# Designing an antibody Fv against a Tol-Pal thioesterase

The target is the Tol-pal system-associated acyl-CoA thioesterase from a Gammaproteobacteria bacterium.

Target sequence: MSKVHRCRDLDIFVFVEDTDFQGIVYHANYLKYFERARSSCLKDLDISQSEEIAVGKVFIIKTINIEFVKPAKIEDNLVVSSEIEYSSNARLFFHQQIKRKESDDIICSGKVEVCFYDQNKDKPVAFPKKLLKVFKNE

Starting Fv, numbered sequentially along each chain: VH: QVQLVQSGAEVKKPGSSVKVSCKASGYIFDEDKTHWVRQAPGQGLEWMGWIKLGSGTTQYNEKFKGRVTITADKSTSTAYMELSSLRSEDTAVYYCARPGIRTTYWGQGTTVTVSS VL: DIQMTQSPSSLSASVGDRVTITCKASQNIYKLLAWYQQKPGKAPKSLISSNGNLQSGVPSRFSGSGSGTDFTLTISSLQPEDFATYFCQQQYDSRLTFGQGTKVEIK

Predicted complex (target, then binder):
Amino acid sequence: MSKVHRCRDLDIFVFVEDTDFQGIVYHANYLKYFERARSSCLKDLDISQSEEIAVGKVFIIKTINIEFVKPAKIEDNLVVSSEIEYSSNARLFFHQQIKRKESDDIICSGKVEVCFYDQNKDKPVAFPKKLLKVFKNE
Amino acid sequence: QVQLVQSGAEVKKPGSSVKVSCKASGYIFDEDKTHWVRQAPGQGLEWMGWIKLGSGTTQYNEKFKGRVTITADKSTSTAYMELSSLRSEDTAVYYCARPGIRTTYWGQGTTVTVSS
Amino acid sequence: DIQMTQSPSSLSASVGDRVTITCKASQNIYKLLAWYQQKPGKAPKSLISSNGNLQSGVPSRFSGSGSGTDFTLTISSLQPEDFATYFCQQQYDSRLTFGQGTKVEIK
């Protein structure tokens, strides 16, 4: 059985700056919403990306698969839900979904493959122990 | 890693009511829905309704004409489904289910038999 | 409500056969379709979500394809443990609807 950690939901309000001339969220901005949710999840697990960057280590995206279902529009209230699936000490998948809060409409969903990279050694390395502990708890 | 444990089997007479519980363990999000779905012998799955634990908001299948009431006790992470004015055709296995992002979590099912 | 029409209602197959089950939605549901396996006396087991996301612990012989209204579950080489009933379910609308099921029996 694979181990999964459910992240806290992240609320997003759609501002004018997120939308194109039609008032519809530009597709690339959903990736930014996903990123905010992943960053918030790591913060909730007491993982400081700025501290990791200071020692030359970063989380990087290897692949993203995303399905656009319905557009979000200006002033929508969105919820980003995320789960982390453990694959190995060097590979995690974030399963993420965005819904419109009021209608419960699915806006988009995605699967994000993440690894942890040591810039000084120029190679992937194992994730921080704080993150891996979530999947190895007794 | 949500686990759903339902109350035990029940035998009921026509005209009575049944209340089935579904206790969730693991981390529970207030905005997630707990659904109730039933399956009569040899039949498919039939959706009855859902509740959001946090707000208590519900939606019901109109087929049951107000005979179904879904409630929740947030302090115990338990959802309840009550079906009143029971008929023989209400004989079924009743499931609770919680859709997740990757998978749907199902309770083990509760057999309700309605016979005179 | 979104109607899910599943076919066939039953089929007989031998171990090693390729099995194909279809599911048709009454409206566009994009790729938002789940497949379940159910054995007698057990709750449904999730096989595939979002019409392509194989659940953990599910053998790779199971695959889902299609989008929009027409969907297919394929078992590439049927195994003895695969004799069960299979259901599709749309994940588009919170008012859940299911296919009527396909019983896969040993020939």

All structures here are models, and their binding effects are predicted rather than measured.

## Variant 1

Heavy-chain E31N/G100E accompanies light-chain L32F. Originally, Glu31 grazes target Asp9, Gly100 grazes target Glu83, and Leu32 rests on target Val69. The combination is predicted to enhance affinity and becomes the parent sequence.

Asn31 meets target Val79, and Glu100 pairs with target Arg6, despite nearby Glu83. Phe32 spans target Val69, Ile106 and Ser109, while heavy-chain Lys52 gains a salt bridge to target Asp104. Broader packing and charge pairing may both contribute.

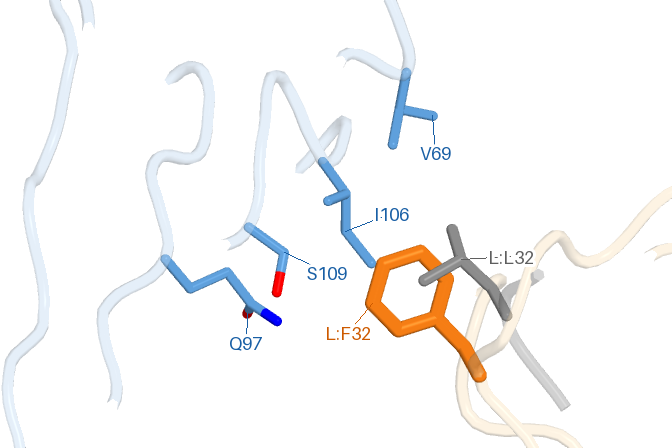
Light-chain L32F (old side chain gray, new orange) is shown with target Val69, Ile106 and Ser109 (blue). The close-ups each come from a single predicted structure, whose polar contacts are dashed; the text follows the consensus of the predictions, so the two can differ.

## Variant 2

Light-chain Y30W/S56R replaces Tyr30, which lies against target Glu67 and Val69, and Ser56, which skims target Met1. The modelled grip holds steady, and the parent sequence stays.

Trp30 keeps both contacts, suggesting that either aromatic fits. Arg56 reaches the target's Met1 backbone and Lys3 without evident benefit.

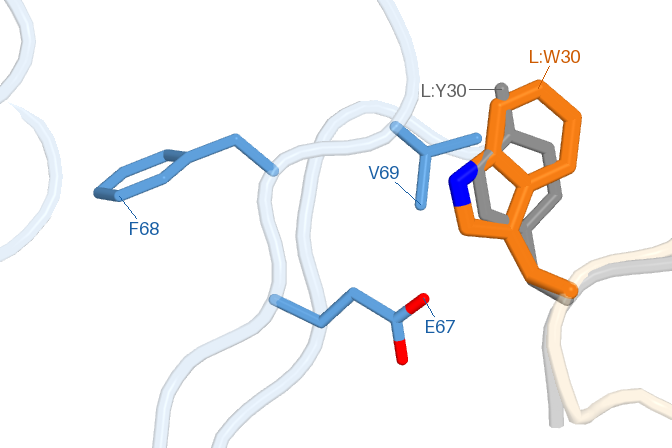
Light-chain Y30W is shown with target Glu67 and Val69.

## Variant 3

Light-chain Y30R/Y92R exchanges two tyrosines that pack against target Val69. The target is predicted to be engaged far worse than by the parent sequence, which is kept.

Arg30 forms a salt bridge with target Glu67 but leaves Val69, which Arg92 only brushes. The heavy-chain Lys52 bridge also disappears. Charge pairing seems a poor substitute for covering this nonpolar spot.

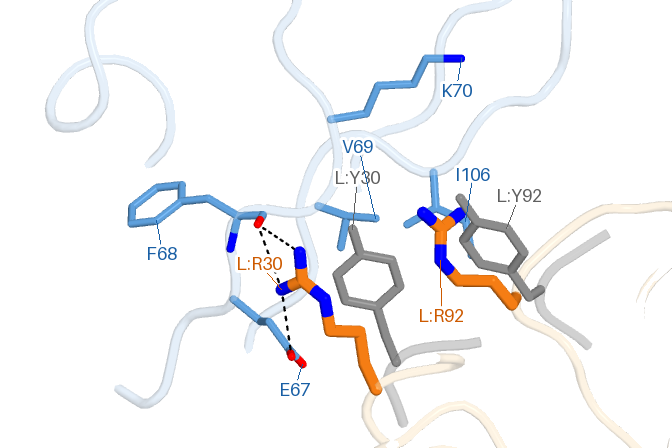
Light-chain Y30R/Y92R is shown with target Glu67, Val69 and Ile106.

## Variant 4

Heavy-chain F29S/D32N joins light-chain F32H. Phe29 lies along target Arg6, Cys7 and Arg8, Asp32 pairs with target Arg6, and Phe32 covers target Val69, Ile106 and Ser109. This variant is predicted to bind less avidly and is dropped.

Ser29 hydrogen-bonds to target Asp9, Asn32 finds no stable partner, and His32 retains only target Ile106. Lost packing and broken salt bridges, again including heavy-chain Lys52's, could each matter.

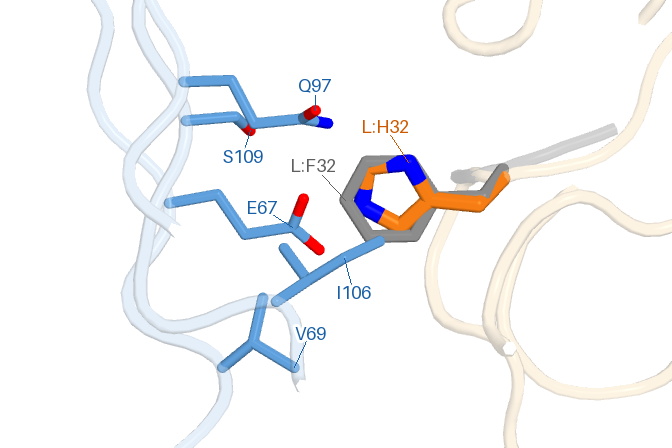
Light-chain F32H is shown with target Val69, Ile106 and Ser109.

## Variant 5

Heavy-chain F29L and light-chain F32Y alter the same two phenylalanines, on the target's Arg6–Arg8 stretch and Val69 patch respectively. The pair is predicted to hinder binding and is set aside.

Leu29 touches only target Arg6. Tyr32 keeps target Ile106 and hydrogen-bonds to Ser109 but loses Val69, perhaps because accommodating its hydroxyl shifts the ring. Heavy-chain Lys52 again loses its bridge.

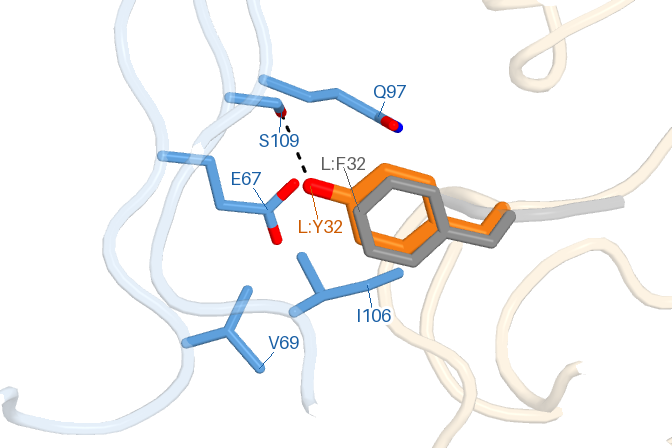
Light-chain F32Y is shown with target Val69, Ile106 and Ser109.

## Variant 6

Light-chain F32L/Y92F changes two rings that contact target Val69. Computed affinity worsens, so the parent sequence remains.

Leu32 packs only against target Ile106, Phe92 makes glancing contacts, and the heavy-chain Lys52 bridge is absent. Thinner coverage of Val69 is a plausible cause.

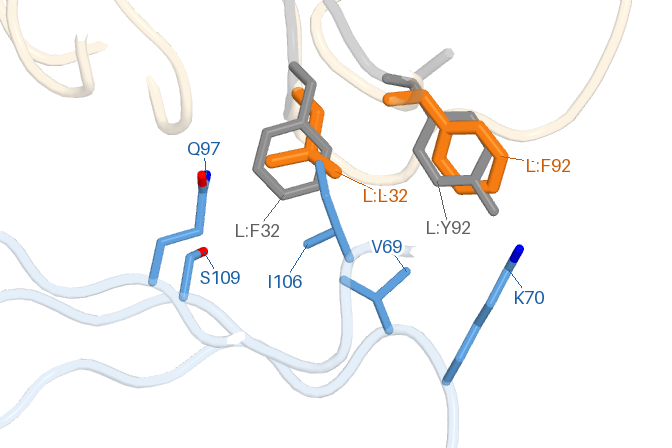
Light-chain F32L/Y92F is shown with target Val69, Lys70 and Ile106.

## Variant 7

Heavy-chain F29R comes with light-chain Y30L/F32L, replacing one ring on target Arg6–Arg8 and two on target Val69. These mutations are predicted to reduce affinity and are not retained.

Arg29 pairs with target Asp9 but sits near the like-charged Arg6. Both leucines reach target Val69, yet give up the rings' contacts with Glu67, Ile106 and Ser109. Repulsion or reduced packing could be responsible.

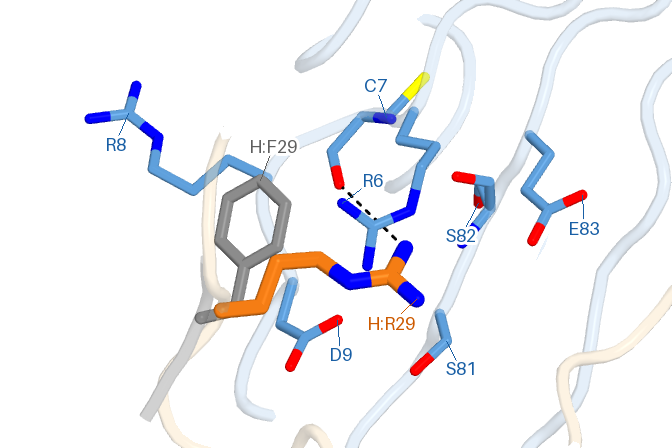
Heavy-chain F29R is shown with target Arg6, Cys7 and Asp9.

## Variant 8

Heavy-chain W50N and light-chain K31V replace Trp50, in marginal contact with target Asp104, and Lys31, hydrogen-bonded to target Ser109. The binder's hold is expected to stay about the same, and the parent sequence is kept.

Asn50 has no lasting target contact, and Val31 leans on target Glu67. Neither original contact appears essential.

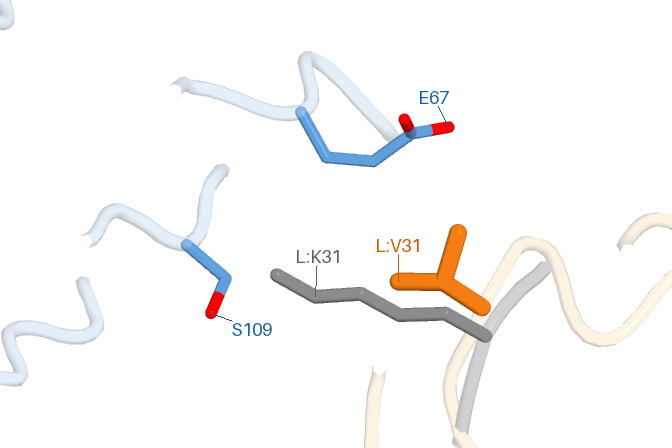
Light-chain K31V is shown with target Glu67 and Ser109.

## Variant 9

Heavy-chain N31L is paired with light-chain N53D. Asn31 rests on target Val79, while Asn53 skims target Lys111. Modelled engagement is worse, and the parent sequence stands.

Leu31 shifts to target Lys101. Asp53 pairs with target Lys111 but approaches Glu85, whose repulsion may offset the gain. Heavy-chain Ile101 also loses packing against target Gln96 and Gln97.

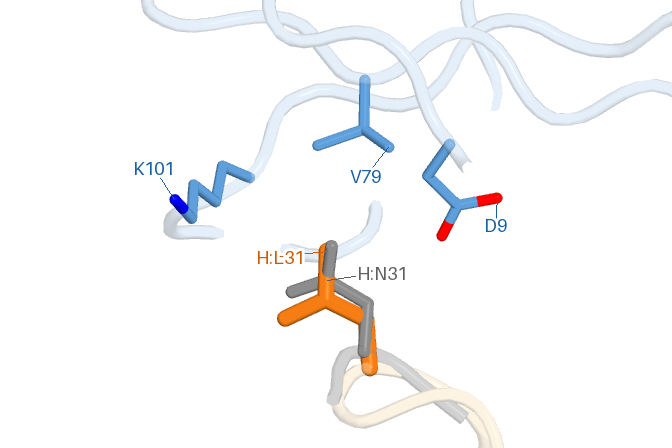
Heavy-chain N31L is shown with target Val79 and Lys101.

## Variant 10

Heavy-chain F29Q/T57K replaces Phe29, along target Arg6–Arg8, and Thr57, which has no regular target partner. This variant is predicted to bind more avidly and becomes the parent sequence.

Gln29 hydrogen-bonds to the backbone of target Cys7 and Asp9 while packing against Arg8 and Asp9. Lys57 reaches the backbone of target Glu102. Exposed loop backbone offers partners for such polar groups, though neither mutation can be credited alone.

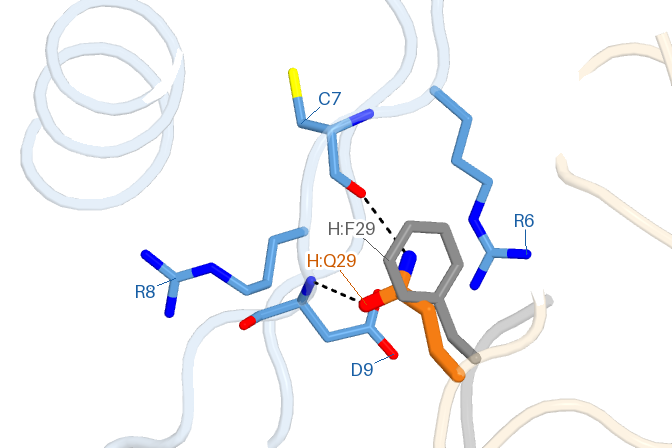
Heavy-chain F29Q is shown with target Cys7, Arg8 and Asp9.

## Variant 11

Light-chain F32W/S94H enlarges Phe32, on target Val69, Ile106 and Ser109, and Ser94, which grazes target Asp104. The pair is predicted to hinder binding severely and is discarded.

Trp32 loses target Val69, and His94 adds only faint contact. Light-chain Tyr30 leaves target Glu67, and heavy-chain Arg102 loses its backbone hydrogen bond to target Glu83. The extra bulk may unseat neighbouring loops.

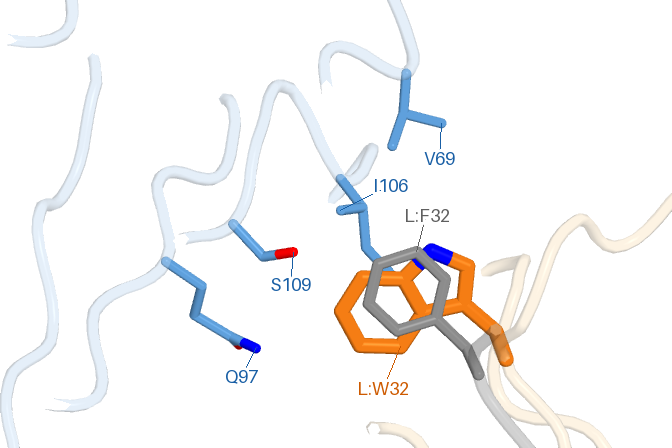
Light-chain F32W is shown with target Val69, Ile106 and Ser109.

## Variant 12

Heavy-chain P99F/R102I changes CDR-H3. Pro99 makes no steady target contact, whereas Arg102 packs against target Glu83, Glu85 and His95 and forms a salt bridge with Glu85. Computed affinity improves, making this the parent sequence.

Ile102 gives up the bridge but keeps that packing and a backbone hydrogen bond to target Glu83, adding contact with Val4. Nonpolar packing may suit this strand surface. Phe99 stays off the target, so contacts cannot explain any contribution from it.

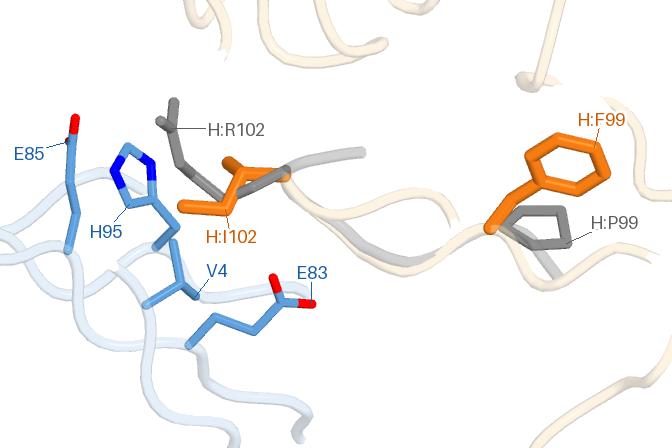
Heavy-chain P99F/R102I is shown with target Val4, Glu83, Glu85 and His95.

## Variant 13

Heavy-chain Q29N/E100W replaces Gln29, bonded to the target's Cys7 and Asp9 backbone, and Glu100, paired with target Arg6. It is predicted to preserve affinity, and the parent sequence is unchanged.

Asn29 makes the same bonds. Trp100 packs against target Arg6 and Glu83, possibly offsetting the lost salt bridge through contact area and relief of repulsion with Glu83.

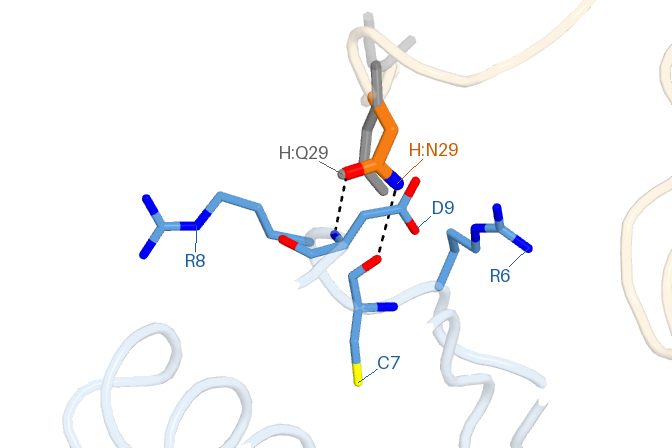
Heavy-chain Q29N is shown with target Cys7, Arg8 and Asp9.

## Variant 14

Heavy-chain W50F accompanies light-chain Y92L. Trp50 brushes target Asp104, and Tyr92 rests on target Val69. The modelled hold is much as before, so the parent sequence stays.

Phe50 remains peripheral, and Leu92 only skims target Val69 and Ile106. Tyr92 therefore seems dispensable, hinting that variants 3 and 6 suffer at least partly from their other mutations.

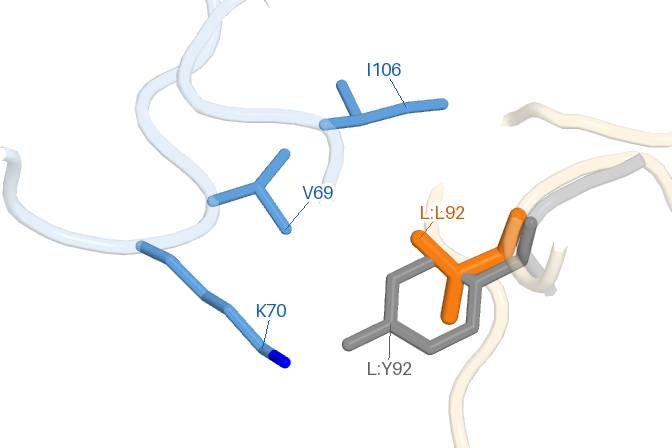
Light-chain Y92L is shown with target Val69 and Ile106.

## Variant 15

Heavy-chain Q29F/N31E restores two starting residues, replacing Gln29 on the target's Cys7–Asp9 loop and Asn31 on target Val79. The target is predicted to be engaged about as well, and the parent sequence is kept.

Phe29 packs along target Arg6–Asp9. Glu31 touches target Val79 and Lys101, near the like-charged Asp104, which gains a salt bridge from heavy-chain Lys57. Packing can apparently replace hydrogen bonding here, so Gln29 need not explain variant 10's gain.

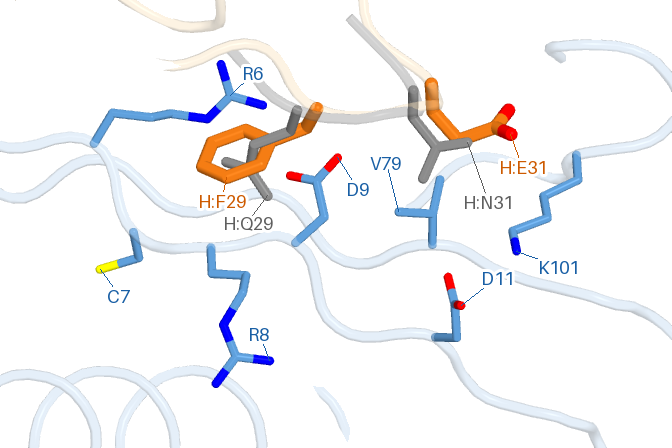
Heavy-chain Q29F/N31E is shown with target Arg6–Asp9, Val79 and Lys101.

## Variant 16

Heavy-chain I102L joins light-chain N51S. Ile102 covers target Val4, Glu83, Glu85 and His95, and Asn51 hydrogen-bonds to target His95. This variant is expected to bind about as well as the parent sequence, which remains.

Leu102 keeps its packing on target Val4 and His95 and its backbone bond to Glu83, which may suffice. Ser51 has no persistent target contact.

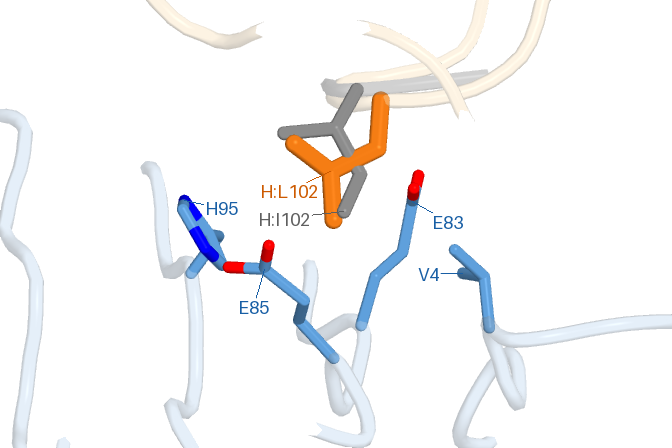
Heavy-chain I102L is shown with target Val4, Glu83 and His95.

## What the predictions favor

The best design is variant 12, carrying heavy-chain F29Q/E31N/T57K/P99F/G100E/R102I and light-chain L32F. It is predicted to bind far better than the starting Fv, with a confidently modelled interface.

Final sequence: VH: QVQLVQSGAEVKKPGSSVKVSCKASGYIQDNDKTHWVRQAPGQGLEWMGWIKLGSGKTQYNEKFKGRVTITADKSTSTAYMELSSLRSEDTAVYYCARFEIITTYWGQGTTVTVSS VL: DIQMTQSPSSLSASVGDRVTITCKASQNIYKFLAWYQQKPGKAPKSLISSNGNLQSGVPSRFSGSGSGTDFTLTISSLQPEDFATYFCQQQYDSRLTFGQGTKVEIK

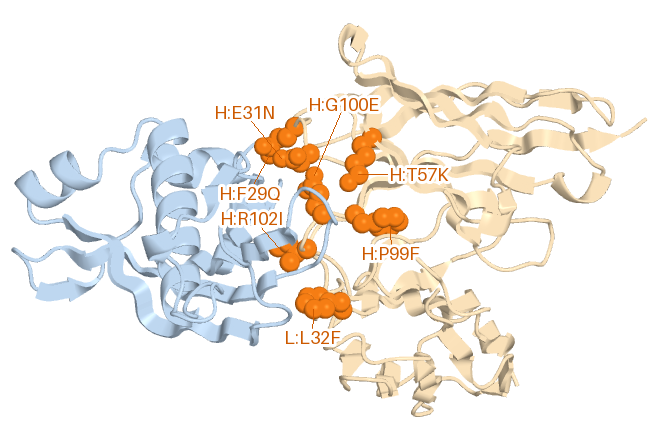
The final complex shows the target in pale blue, the binder in pale orange and side chains that differ from the start as orange spheres.

Because mutations arrive in groups, these preferences are inferences. On the target's strands, the predictions favor aliphatic side chains at heavy-chain 101 and 102, packed around target His95 with backbone bonds to Glu83. The target's Val69 patch favors Phe at light-chain 32 and an aromatic at light-chain 30.

Along target Arg6–Asp9, heavy-chain 29 accepts Gln, Asn or Phe. Target Arg6 is met by heavy-chain Asp32 and either Glu or Trp at heavy-chain 100. The target's Lys101–Asp104 loop appears to suit heavy-chain Lys33, Lys52 and Lys57.

The models argue against replacing light-chain Phe32, trading the rings on target Val69 for arginines, or breaking the bridge between heavy-chain Lys52 and target Asp104. They also caution against adding a salt bridge beside a like charge without checking what packing it displaces.